Client: My target is a toxin from Bacteroidota, possibly just one domain of it.

Its sequence is: MANYKLTNKAVEDLSKIWNNTFEVWSEKQADKYYNELIYNCEEIGENPELGKNYEGISKQLLGMKANRHIIFYRTESENYVEITRILHERMDLKTRIKK

My starting binder is a nanobody: QVQLQESGGGLVQAGGSLRLSCAASGNISGLIAMGWYRQAPGKEREFVAGINRGGSTKYADSVKGRFTISRDNAKNTVYLQMNSLKPEDTAVYYCAVIIITRGTPGGFYRYWGQGTQVTVSS

The two are predicted to dock like this:
């Protein structure tokens, strides 16, 4: 059973990532990269302590690098995680997260 | 509850043209891409063409320059214009849509149509 959920913004982030990968590479690569990101979301749900502290950007924010993206999340309860954003590592993270 | 209705298949002479249509309906709010696959007898289903939410297109090498994918967003309908058809294009053509939804886990879902037969005679 999954111990995480995605916010609306995180779902839109995943959609943009899939579409960009499709444009740059292929439909097959887009599927592969999407599955890789979801695997990492599952890992975060199982082991929320694996992420780095990003409280300099937002209170209680954690982040885990997955390939070229960072999966941002907060622990909602002892065994439940909310994935808030999935952003490319080269983006202006402070601006994108605060919006 | 996504419904896909393909149409436009048939029998055509080599060098001819066909236009396939696929209308998507139902719970399609998370739709991010539409496309076409095909499966010839004894072969695996293969990607033919796709179009994403932003209008970018991709084609299999075997159809590039001959097939054109397009979309009518108002009708949630994808089209495949197939020109210069060859006997090796003979296959069942399947419409596909990709939807990303909220859920646990985040739902990536590909829905398939029932398929429409395209037969190209020499």
């Amino acid at each position: 059973m999954a111990n995480y959920k995605l916010t609306n913004k995180a779902v839109e982030d995943l959609s943009k990532i899939w579409n960009n990968t499709f444009e740059v590479w292929s439909e097959k690569q887009a599927d592969k990269y999407y599955n890789e990101l979801i695997y990492n979301c599952e890992e975060i749900g199982e082991n929320p302590e694996l992420g780095k502290n990003y409280e300099g950007i937002s209170k209680q924010l954690l982040g885990m690098k997955a390939n070229r993206h960072i999966i941002f999340y907060r622990t909602e309860s002892e065994n439940y995680v909310e994935i808030t954003r999935i952003l490319h590592e080269r983006m202006d993270l402070k601006t994108r997260i605060k919006k | 509850q996504v419904q896909l209705q393909e149409s436009g298949g048939g029998l055509v002479q080599a060098g001819g043209s066909l236009r396939l249509s696929c209308a998507a309906s139902g719970n399609i709010s998370g739709l991010i891409a539409m496309g076409w696959y095909r499966q010839a007898p004894g072969k695996e289903r293969e990607f033919v063409a796709g179009i994403n939410r932003g209008g970018s297109t991709k084609y299999a090498d075997s159809v590039k320059g001959r097939f054109t994918i397009s979309r009518d967003n108002a009708k949630n309908t994808v089209y495949l214009q197939m020109n210069s058809l060859k006997p090796e294009d003979t296959a069942v053509y399947y419409c596909a849509v990709i939807i990303i939804t909220r859920g646990t886990p985040g739902g990536f879902y590909r829905y398939w149509g029932q398929g429409t037969q395209v037969t190209v005679s020499s």

Where does it sit on the toxin?

Consultant: On a mostly helical surface with a strand alongside. All structures and binding effects here are predictions, not measurements. Numbering runs sequentially along each chain, without an antibody scheme. The target offers aromatic Trp18, Phe22 and Tyr34, polar Asn19, and acidic Glu23, Glu27 and Asp31. The binder meets them with its three CDR loops and part of its framework.

Client: With that design as the reference, what happens with Asn52 to Gln and Gly106 to Lys?

Consultant: Asn52 in CDR2 hydrogen bonds to target Asn19 and Glu23 and rests against Phe22, while Gly106 in CDR3 grazes target Leu6 and Tyr34. The variant is computed to be strongly unfavorable. No reliable bound arrangement emerges, so contacts cannot tell us which substitution is responsible.

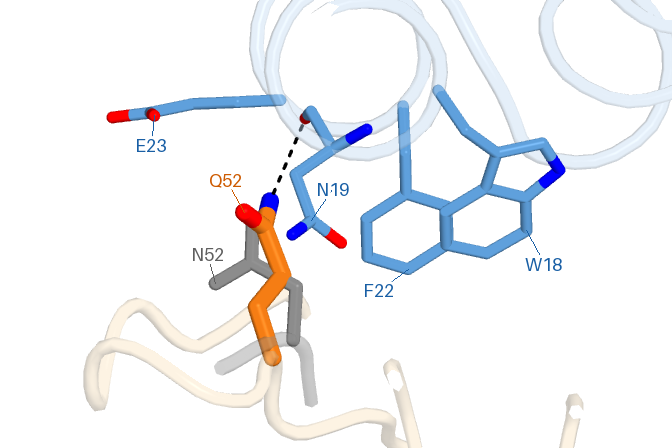
Asn52 to Gln near target Trp18, Asn19, Phe22 and Glu23, with the old side chain gray, the new one orange and target residues blue. In every panel, a dashed line is a polar contact in that particular model; only those that persist from model to model count as bonds in the text.

Client: What about Gly54 to Arg with Phe108 to Leu?

Consultant: Gly54 in CDR2 has no stable contact, and Phe108 in CDR3 lies against target Trp18, Asp31 and Tyr34. This pair is expected to help, and it becomes the reference. Arg54 hydrogen bonds to target Asn20 and forms a salt bridge with Glu23, while Leu108 keeps the packing on Trp18 and Tyr34. The added charge pairing may outweigh some lost contacts at binder Asn52 and Arg102, though neither substitution can be credited alone.

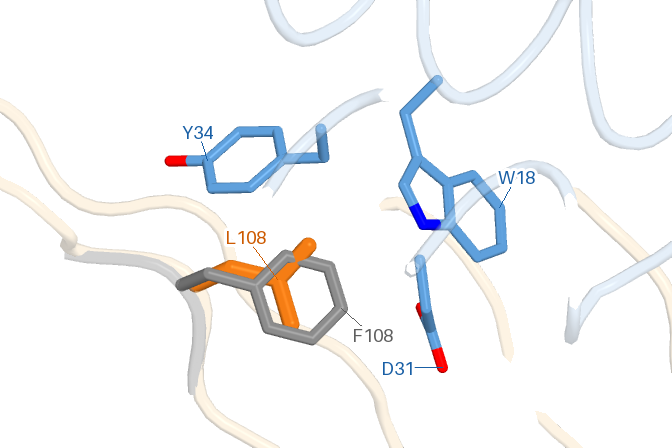
Phe108 to Leu beside target Trp18, Asp31 and Tyr34.

Client: And Ala33 to Pro with Ile98 to Gln?

Consultant: Ala33 in CDR1 and Ile98 in CDR3 both touch target Trp18, and Ile98 also meets Glu27. Together the substitutions are expected to hurt badly. Both new residues still reach Trp18, but binder Ile32 loses it, and Gln98 gives up Glu27. Proline may distort the loop, or a polar amide may suit the indole ring poorly.

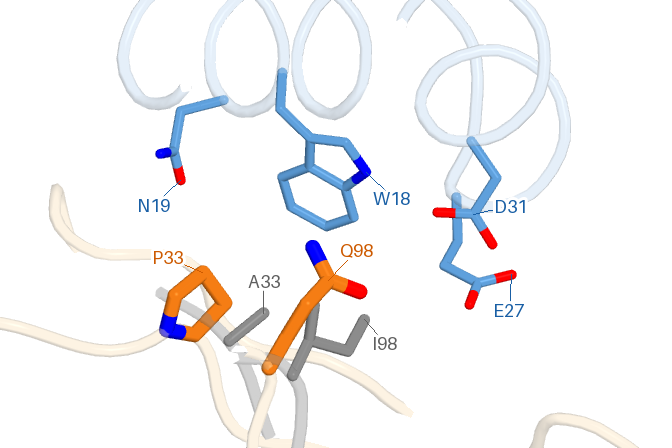
Ala33 to Pro and Ile98 to Gln, with target Trp18, Asn19, Glu27 and Asp31.

Client: How does Ile32 to Leu fare?

Consultant: Ile32 in CDR1 leans on target Trp18. The swap is computed to be neutral, so the reference stays. Leu32 keeps Trp18 and adds target Ser15, and binder Ile100 picks up target Val11 and Leu14. Either hydrophobic shape seems adequate, and the extra contacts bring no evident benefit.

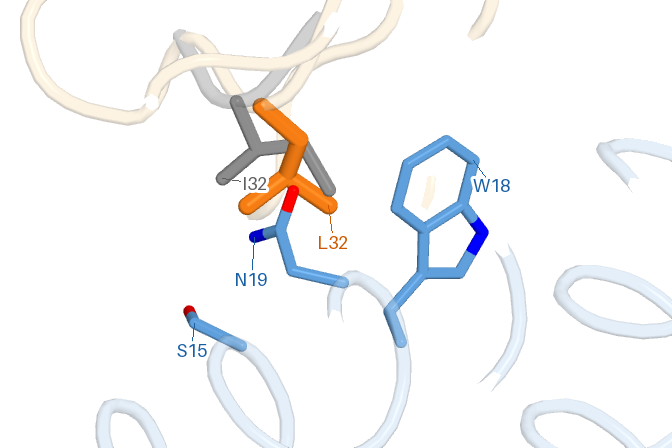
Ile32 to Leu near target Ser15, Trp18 and Asn19.

Client: Suppose we take Gly106 to Ser and Arg110 to Val.

Consultant: Gly106 brushes target Tyr34 and Ile38, and Arg110 in CDR3 forms salt bridges with target Glu27 and Asp31. The computed effect is very unfavorable. Ser106 gains a hydrogen bond to Tyr34, but Val110 makes no lasting contact, and framework Phe47 comes away from Glu27. Depriving those acids of a partner is a plausible cost, though serine may contribute.

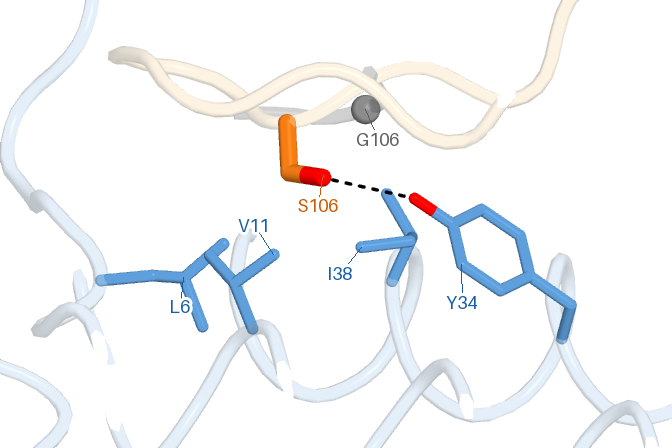
Gly106 to Ser among target Leu6, Val11, Tyr34 and Ile38.

Client: What of Ser56 to Gly with Leu108 to Ile?

Consultant: Ser56 in CDR2 sits against target Glu23, and Leu108 against target Trp18 and Tyr34. This variant is expected to hurt. Gly56 only skims Phe22 and Glu23 on the target, while Ile108 keeps its aromatic neighbors and binder Thr104 gains target Ala2 and Tyr4. A looser CDR2, or isoleucine's branching close to the backbone, could be responsible.

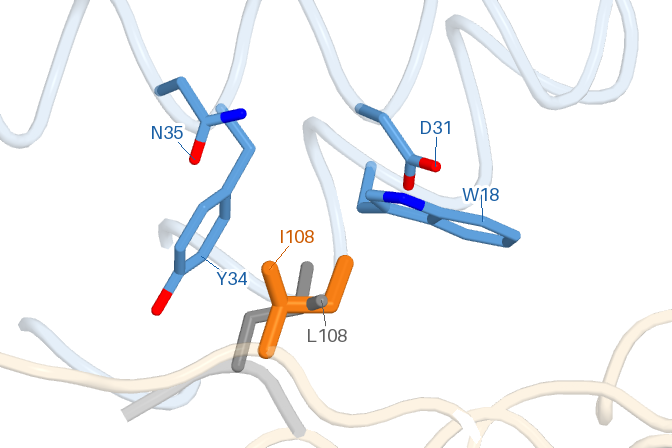
Leu108 to Ile with target Trp18, Asp31, Tyr34 and Asn35.

Client: And Gly50 to Val with Arg110 to Ala?

Consultant: Gly50 in CDR2 is just within reach of target Phe22, and Arg110 pairs with target Glu27 and Asp31. The combination is computed to be strongly unfavorable. Val50 now presses on Phe22, but Ala110 falls short of the acids, and binder Phe47 again loses Glu27. That repetition points toward position 110, although both variants changing it carry another substitution.

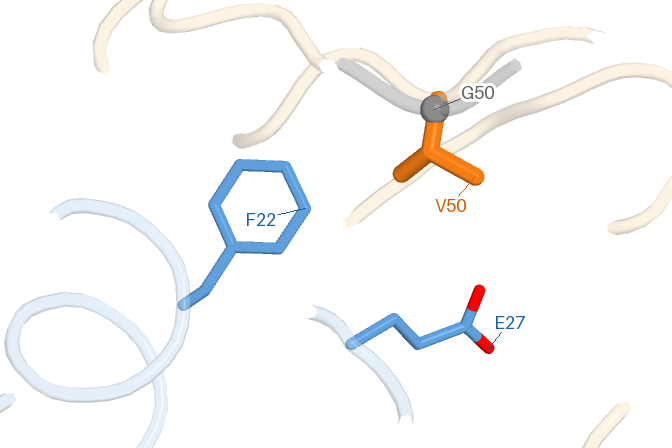
Gly50 to Val near target Phe22 and Glu27.

Client: What does Arg53 to Leu do?

Consultant: Arg53 in CDR2 has a salt bridge with target Glu12. Replacing it is expected to make little difference, and the reference stands. Leu53 finds no consistent partner, which suggests that this salt bridge is worth little overall, as is common when water competes for the charges.

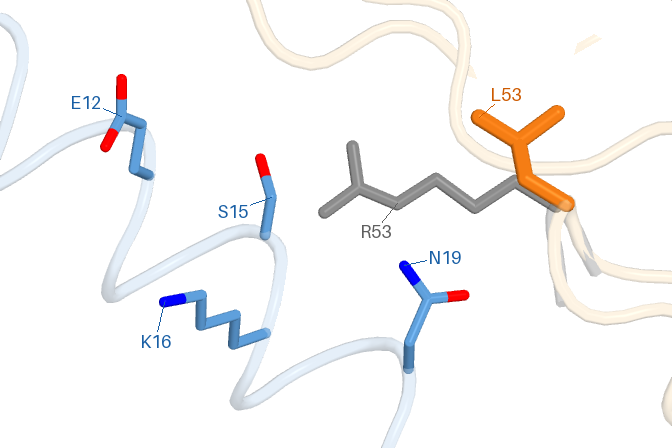
Arg53 to Leu with target Glu12, Ser15, Lys16 and Asn19.

Client: And Gly107 to Met?

Consultant: Gly107 in CDR3 makes glancing contact with target Tyr34. Computed binding is essentially unchanged, so methionine is not kept. It hardly engages Tyr34 either, although the backbone of binder Gly106 gains a hydrogen bond to that residue. The longer side chain apparently finds little to cover.

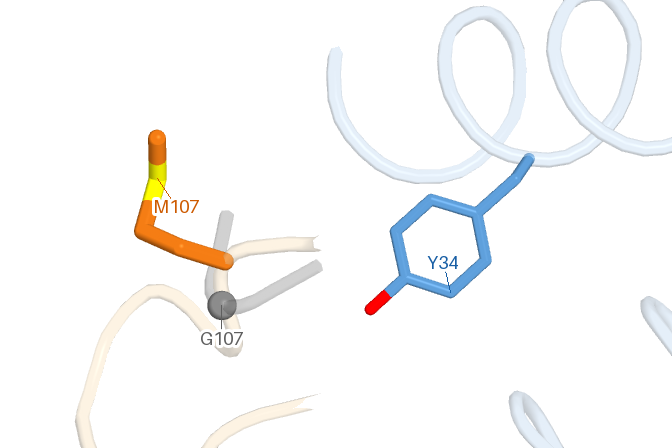
Gly107 to Met beside target Tyr34.

Client: How about Ile32 to Leu with Arg102 to Val?

Consultant: Ile32 touches target Trp18, while Arg102 in CDR3 only grazes target Asn8 and Val11 in this reference. The pair is expected neither to help nor to hurt, and is set aside. Leu32 again adds target Ser15, Val102 settles against Val11, and binder Ile100 trades Ser15 for Val11. This looks like an even exchange of packing.

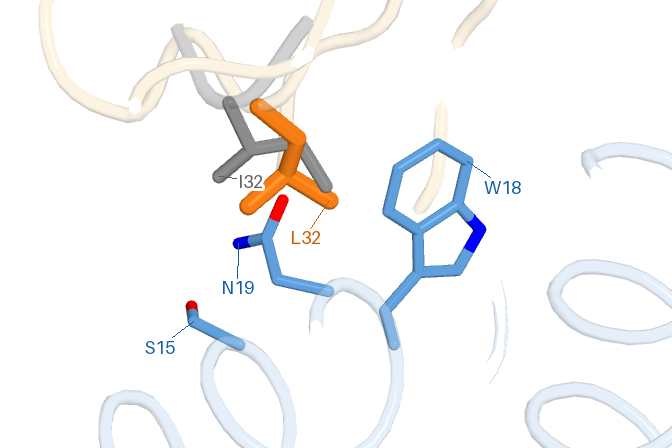
Ile32 to Leu alongside target Ser15, Trp18 and Asn19.

Client: What about Gly107 to Phe with Leu108 to Ile?

Consultant: Gly107 brushes target Tyr34, and Leu108 rests on target Trp18 and Tyr34. This is computed to be unfavorable. Phe107 scarcely meets Tyr34, and Ile108 retains leucine's partners, so the contacts don't explain the loss. Isoleucine has now appeared in two poorer variants, which casts suspicion on its shape without isolating it.

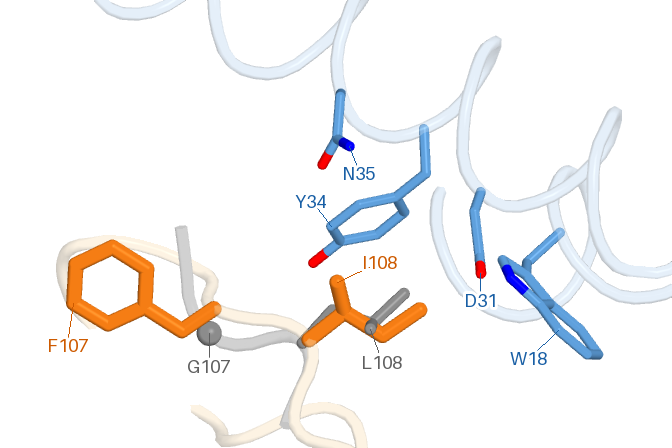
Gly107 to Phe and Leu108 to Ile near target Trp18, Asp31, Tyr34 and Asn35.

Client: And Pro105 to Gly with Arg110 to Tyr?

Consultant: Pro105 in CDR3 lies against target Ala2 and Tyr4, and Arg110 bridges to target Glu27 and Asp31. The variant is computed to be favorable and becomes the reference. Tyr110 both hydrogen bonds to those acids and packs against them. The backbones of binder Gly105 and Gly106 hydrogen bond to target Tyr4 and Tyr34, respectively. Position 110 therefore seems able to do without a positive charge if it still engages the acids. Glycine may also let the loop settle, and the two effects cannot be separated.

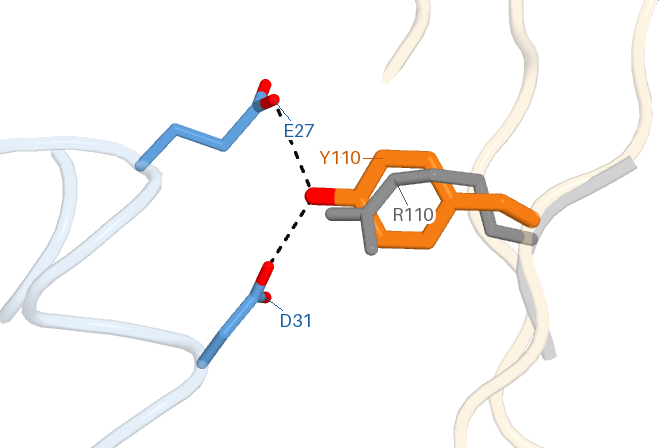
Arg110 to Tyr with target Glu27 and Asp31.

Client: What happens with Arg53 to Ser?

Consultant: Arg53 still pairs with target Glu12. Serine is expected to help, and this variant takes over as the reference. Ser53 exchanges the salt bridge for a hydrogen bond to target Asn19. Since leucine removed the same bridge without benefit, the gain probably comes from placing a small polar group beside that amide.

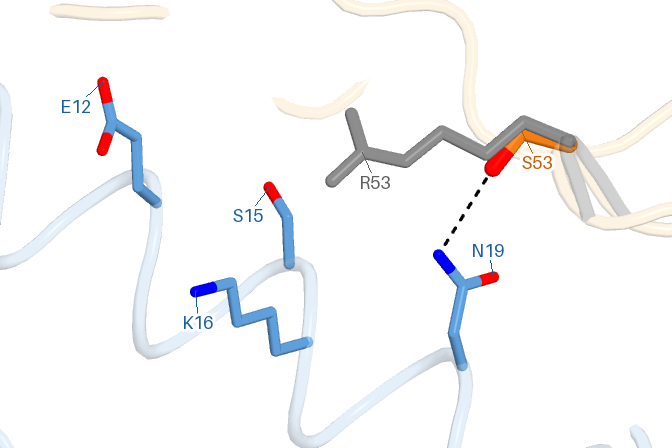
Arg53 to Ser near target Glu12, Ser15, Lys16 and Asn19.

Client: How do Ile32 to Leu and Ile98 to Asn fare together?

Consultant: Both isoleucines contact target Trp18, and Ile98 also touches Glu27. The computed result is unfavorable. Leu32 covers target Ser15 and Trp18, but Asn98 has only faint contacts, and binder Leu108 slips off Trp18. With Leu32 neutral earlier, the likelier cause is the loss of hydrophobic bulk at position 98.

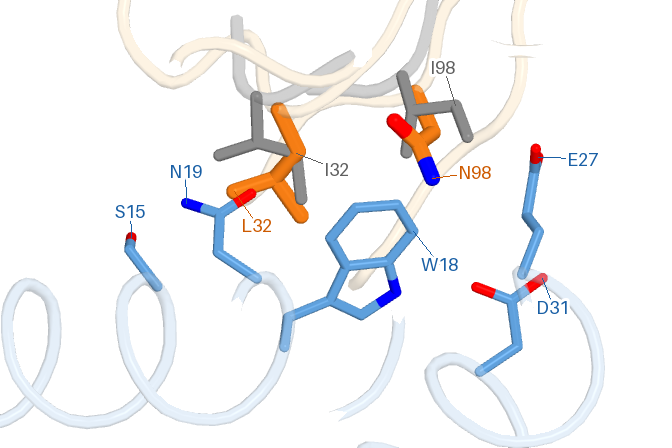
Ile32 to Leu and Ile98 to Asn among target Ser15, Trp18, Asn19, Glu27 and Asp31.

Client: And Ile98 to Asn alone?

Consultant: That removes the same isoleucine from target Trp18 and Glu27. By itself, it is expected to hurt. Asn98 hydrogen bonds to target Asp31 but gives up the original packing, and the new bond apparently cannot compensate. A preference for a nonpolar side chain here also fits the earlier glutamine variant.

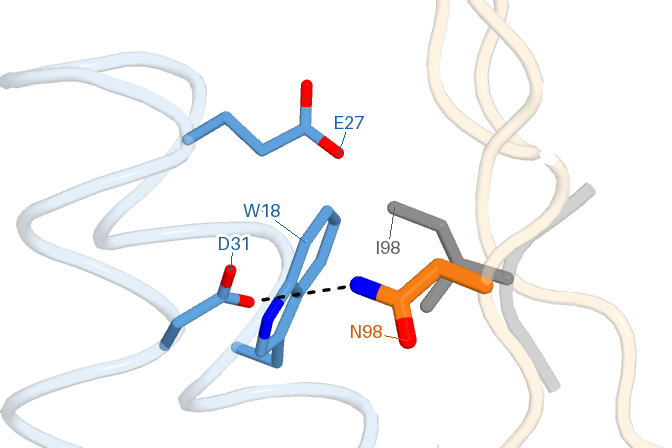
Ile98 to Asn beside target Trp18, Glu27 and Asp31.

Client: What about Ile32 to Leu with Gly107 to Lys?

Consultant: Ile32 rests on target Trp18, and Gly107 lightly touches target Tyr34. This variant is computed to be about even with the reference, which stays. Leu32 adds target Ser15 and Lys107 forms a salt bridge with target Glu42, while binder Tyr110 loses its packing against target Glu27. The gains and the loss may cancel, or each may be small.

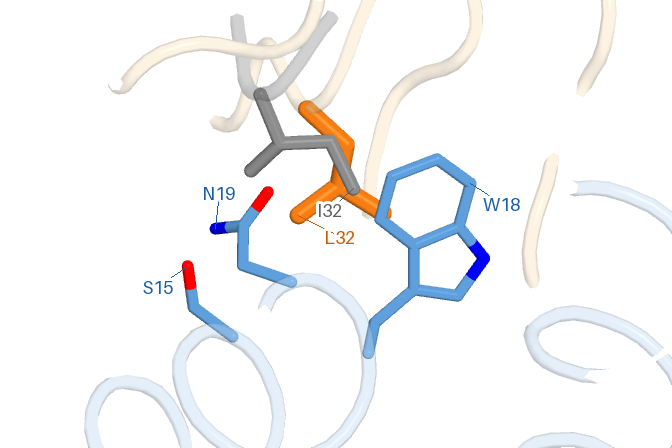
Ile32 to Leu with target Ser15, Trp18 and Asn19.

Client: And Asn52 to Val with Leu108 to Met?

Consultant: Asn52 hydrogen bonds to target Asn19 and Glu23 and touches Phe22, while Leu108 meets target Trp18 and Tyr34. These substitutions are expected to hurt severely. Val52 still lies against Asn19 and Phe22, but its side chain cannot hydrogen bond, and binder Ser53 loses its bond to Asn19 too. Met108 keeps the aromatic contacts and adds target Asp31. The disrupted polar network in CDR2 seems the likelier cause, but binder Ile98 and Ile100 also lose some packing, so methionine may share the blame.

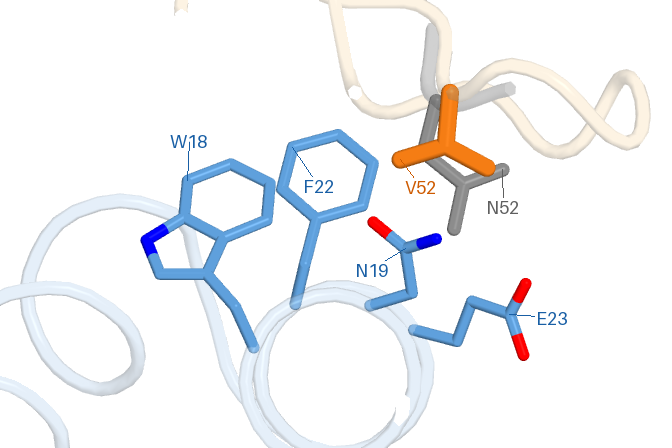
Asn52 to Val near target Trp18, Asn19, Phe22 and Glu23.

Client: What does Ile28 to Leu do?

Consultant: Ile28 in CDR1 has no persistent contact with the target. The substitution is computed to be neutral and is not carried forward. Leu28 also stays clear, presumably too far from the interface to matter.

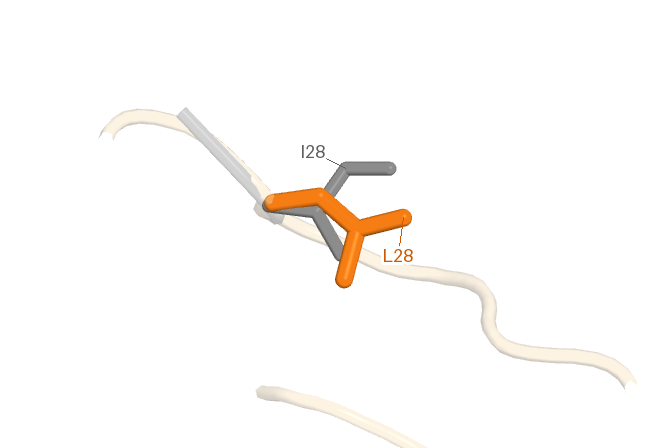
Ile28 to Leu, with no target residue close enough to be drawn.

Client: And Gly106 to Trp?

Consultant: Gly106 hydrogen bonds through its backbone to target Tyr34. Tryptophan here is expected to hurt. It keeps that bond and adds packing against target Tyr4, Leu6 and Val11, but binder Gly105 loses its bond to Tyr4, and binder Tyr110 its packing on target Glu27. The bulky ring may push the loop out of a better arrangement.

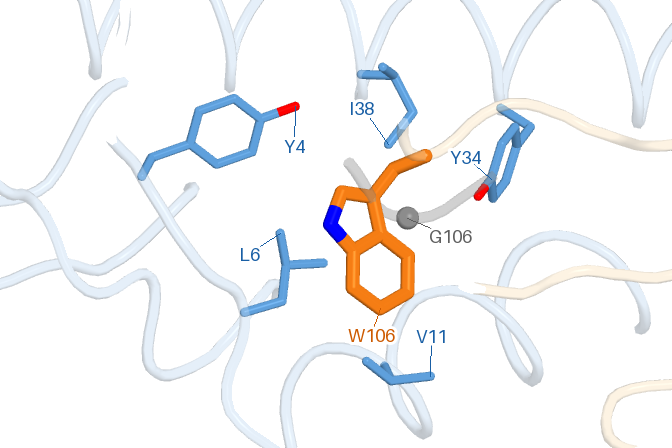
Gly106 to Trp among target Tyr4, Leu6, Val11, Tyr34 and Ile38.

Client: Which design comes out best overall?

Consultant: The one carrying Arg53 to Ser, Gly54 to Arg, Pro105 to Gly, Phe108 to Leu and Arg110 to Tyr. It is computed to be far more favorable than the start, and its interface is predicted with confidence.

Its sequence is: QVQLQESGGGLVQAGGSLRLSCAASGNISGLIAMGWYRQAPGKEREFVAGINSRGSTKYADSVKGRFTISRDNAKNTVYLQMNSLKPEDTAVYYCAVIIITRGTGGGLYYYWGQGTQVTVSS

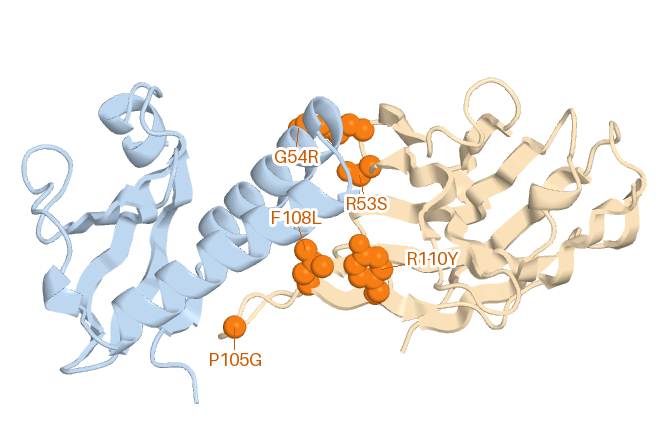
The whole final complex, with the target pale blue, the binder pale orange and side chains that differ from the start as orange spheres.

Client: So what does this target want from a binder?

Consultant: The predictions favor hydrophobic cover for target Trp18 and Tyr34, supplied by binder Ile32, Ala33, Ile98, Ile100 and Leu108, with leucine equally acceptable at 32. Around target Asn19, Asn20 and Glu23, they favor a polar CDR2, with Asn52, a small hydrogen bonding Ser53 and a positive Arg54, while binder Ser56 and Lys58 pack alongside. Target Glu27 and Asp31 suit a long side chain able to hydrogen bond, such as binder Tyr110, supported at Glu27 by framework Tyr37 and Phe47. Binder glycines at 105 and 106 contribute through their backbones.

Single substitutions argue against asparagine at binder position 98 and tryptophan at 106. Less directly, paired ones argue against replacing Asn52, putting isoleucine at 108, or leaving a small nonpolar residue at 110. An added contact is not in itself expected to help, especially when it displaces existing packing or hydrogen bonds.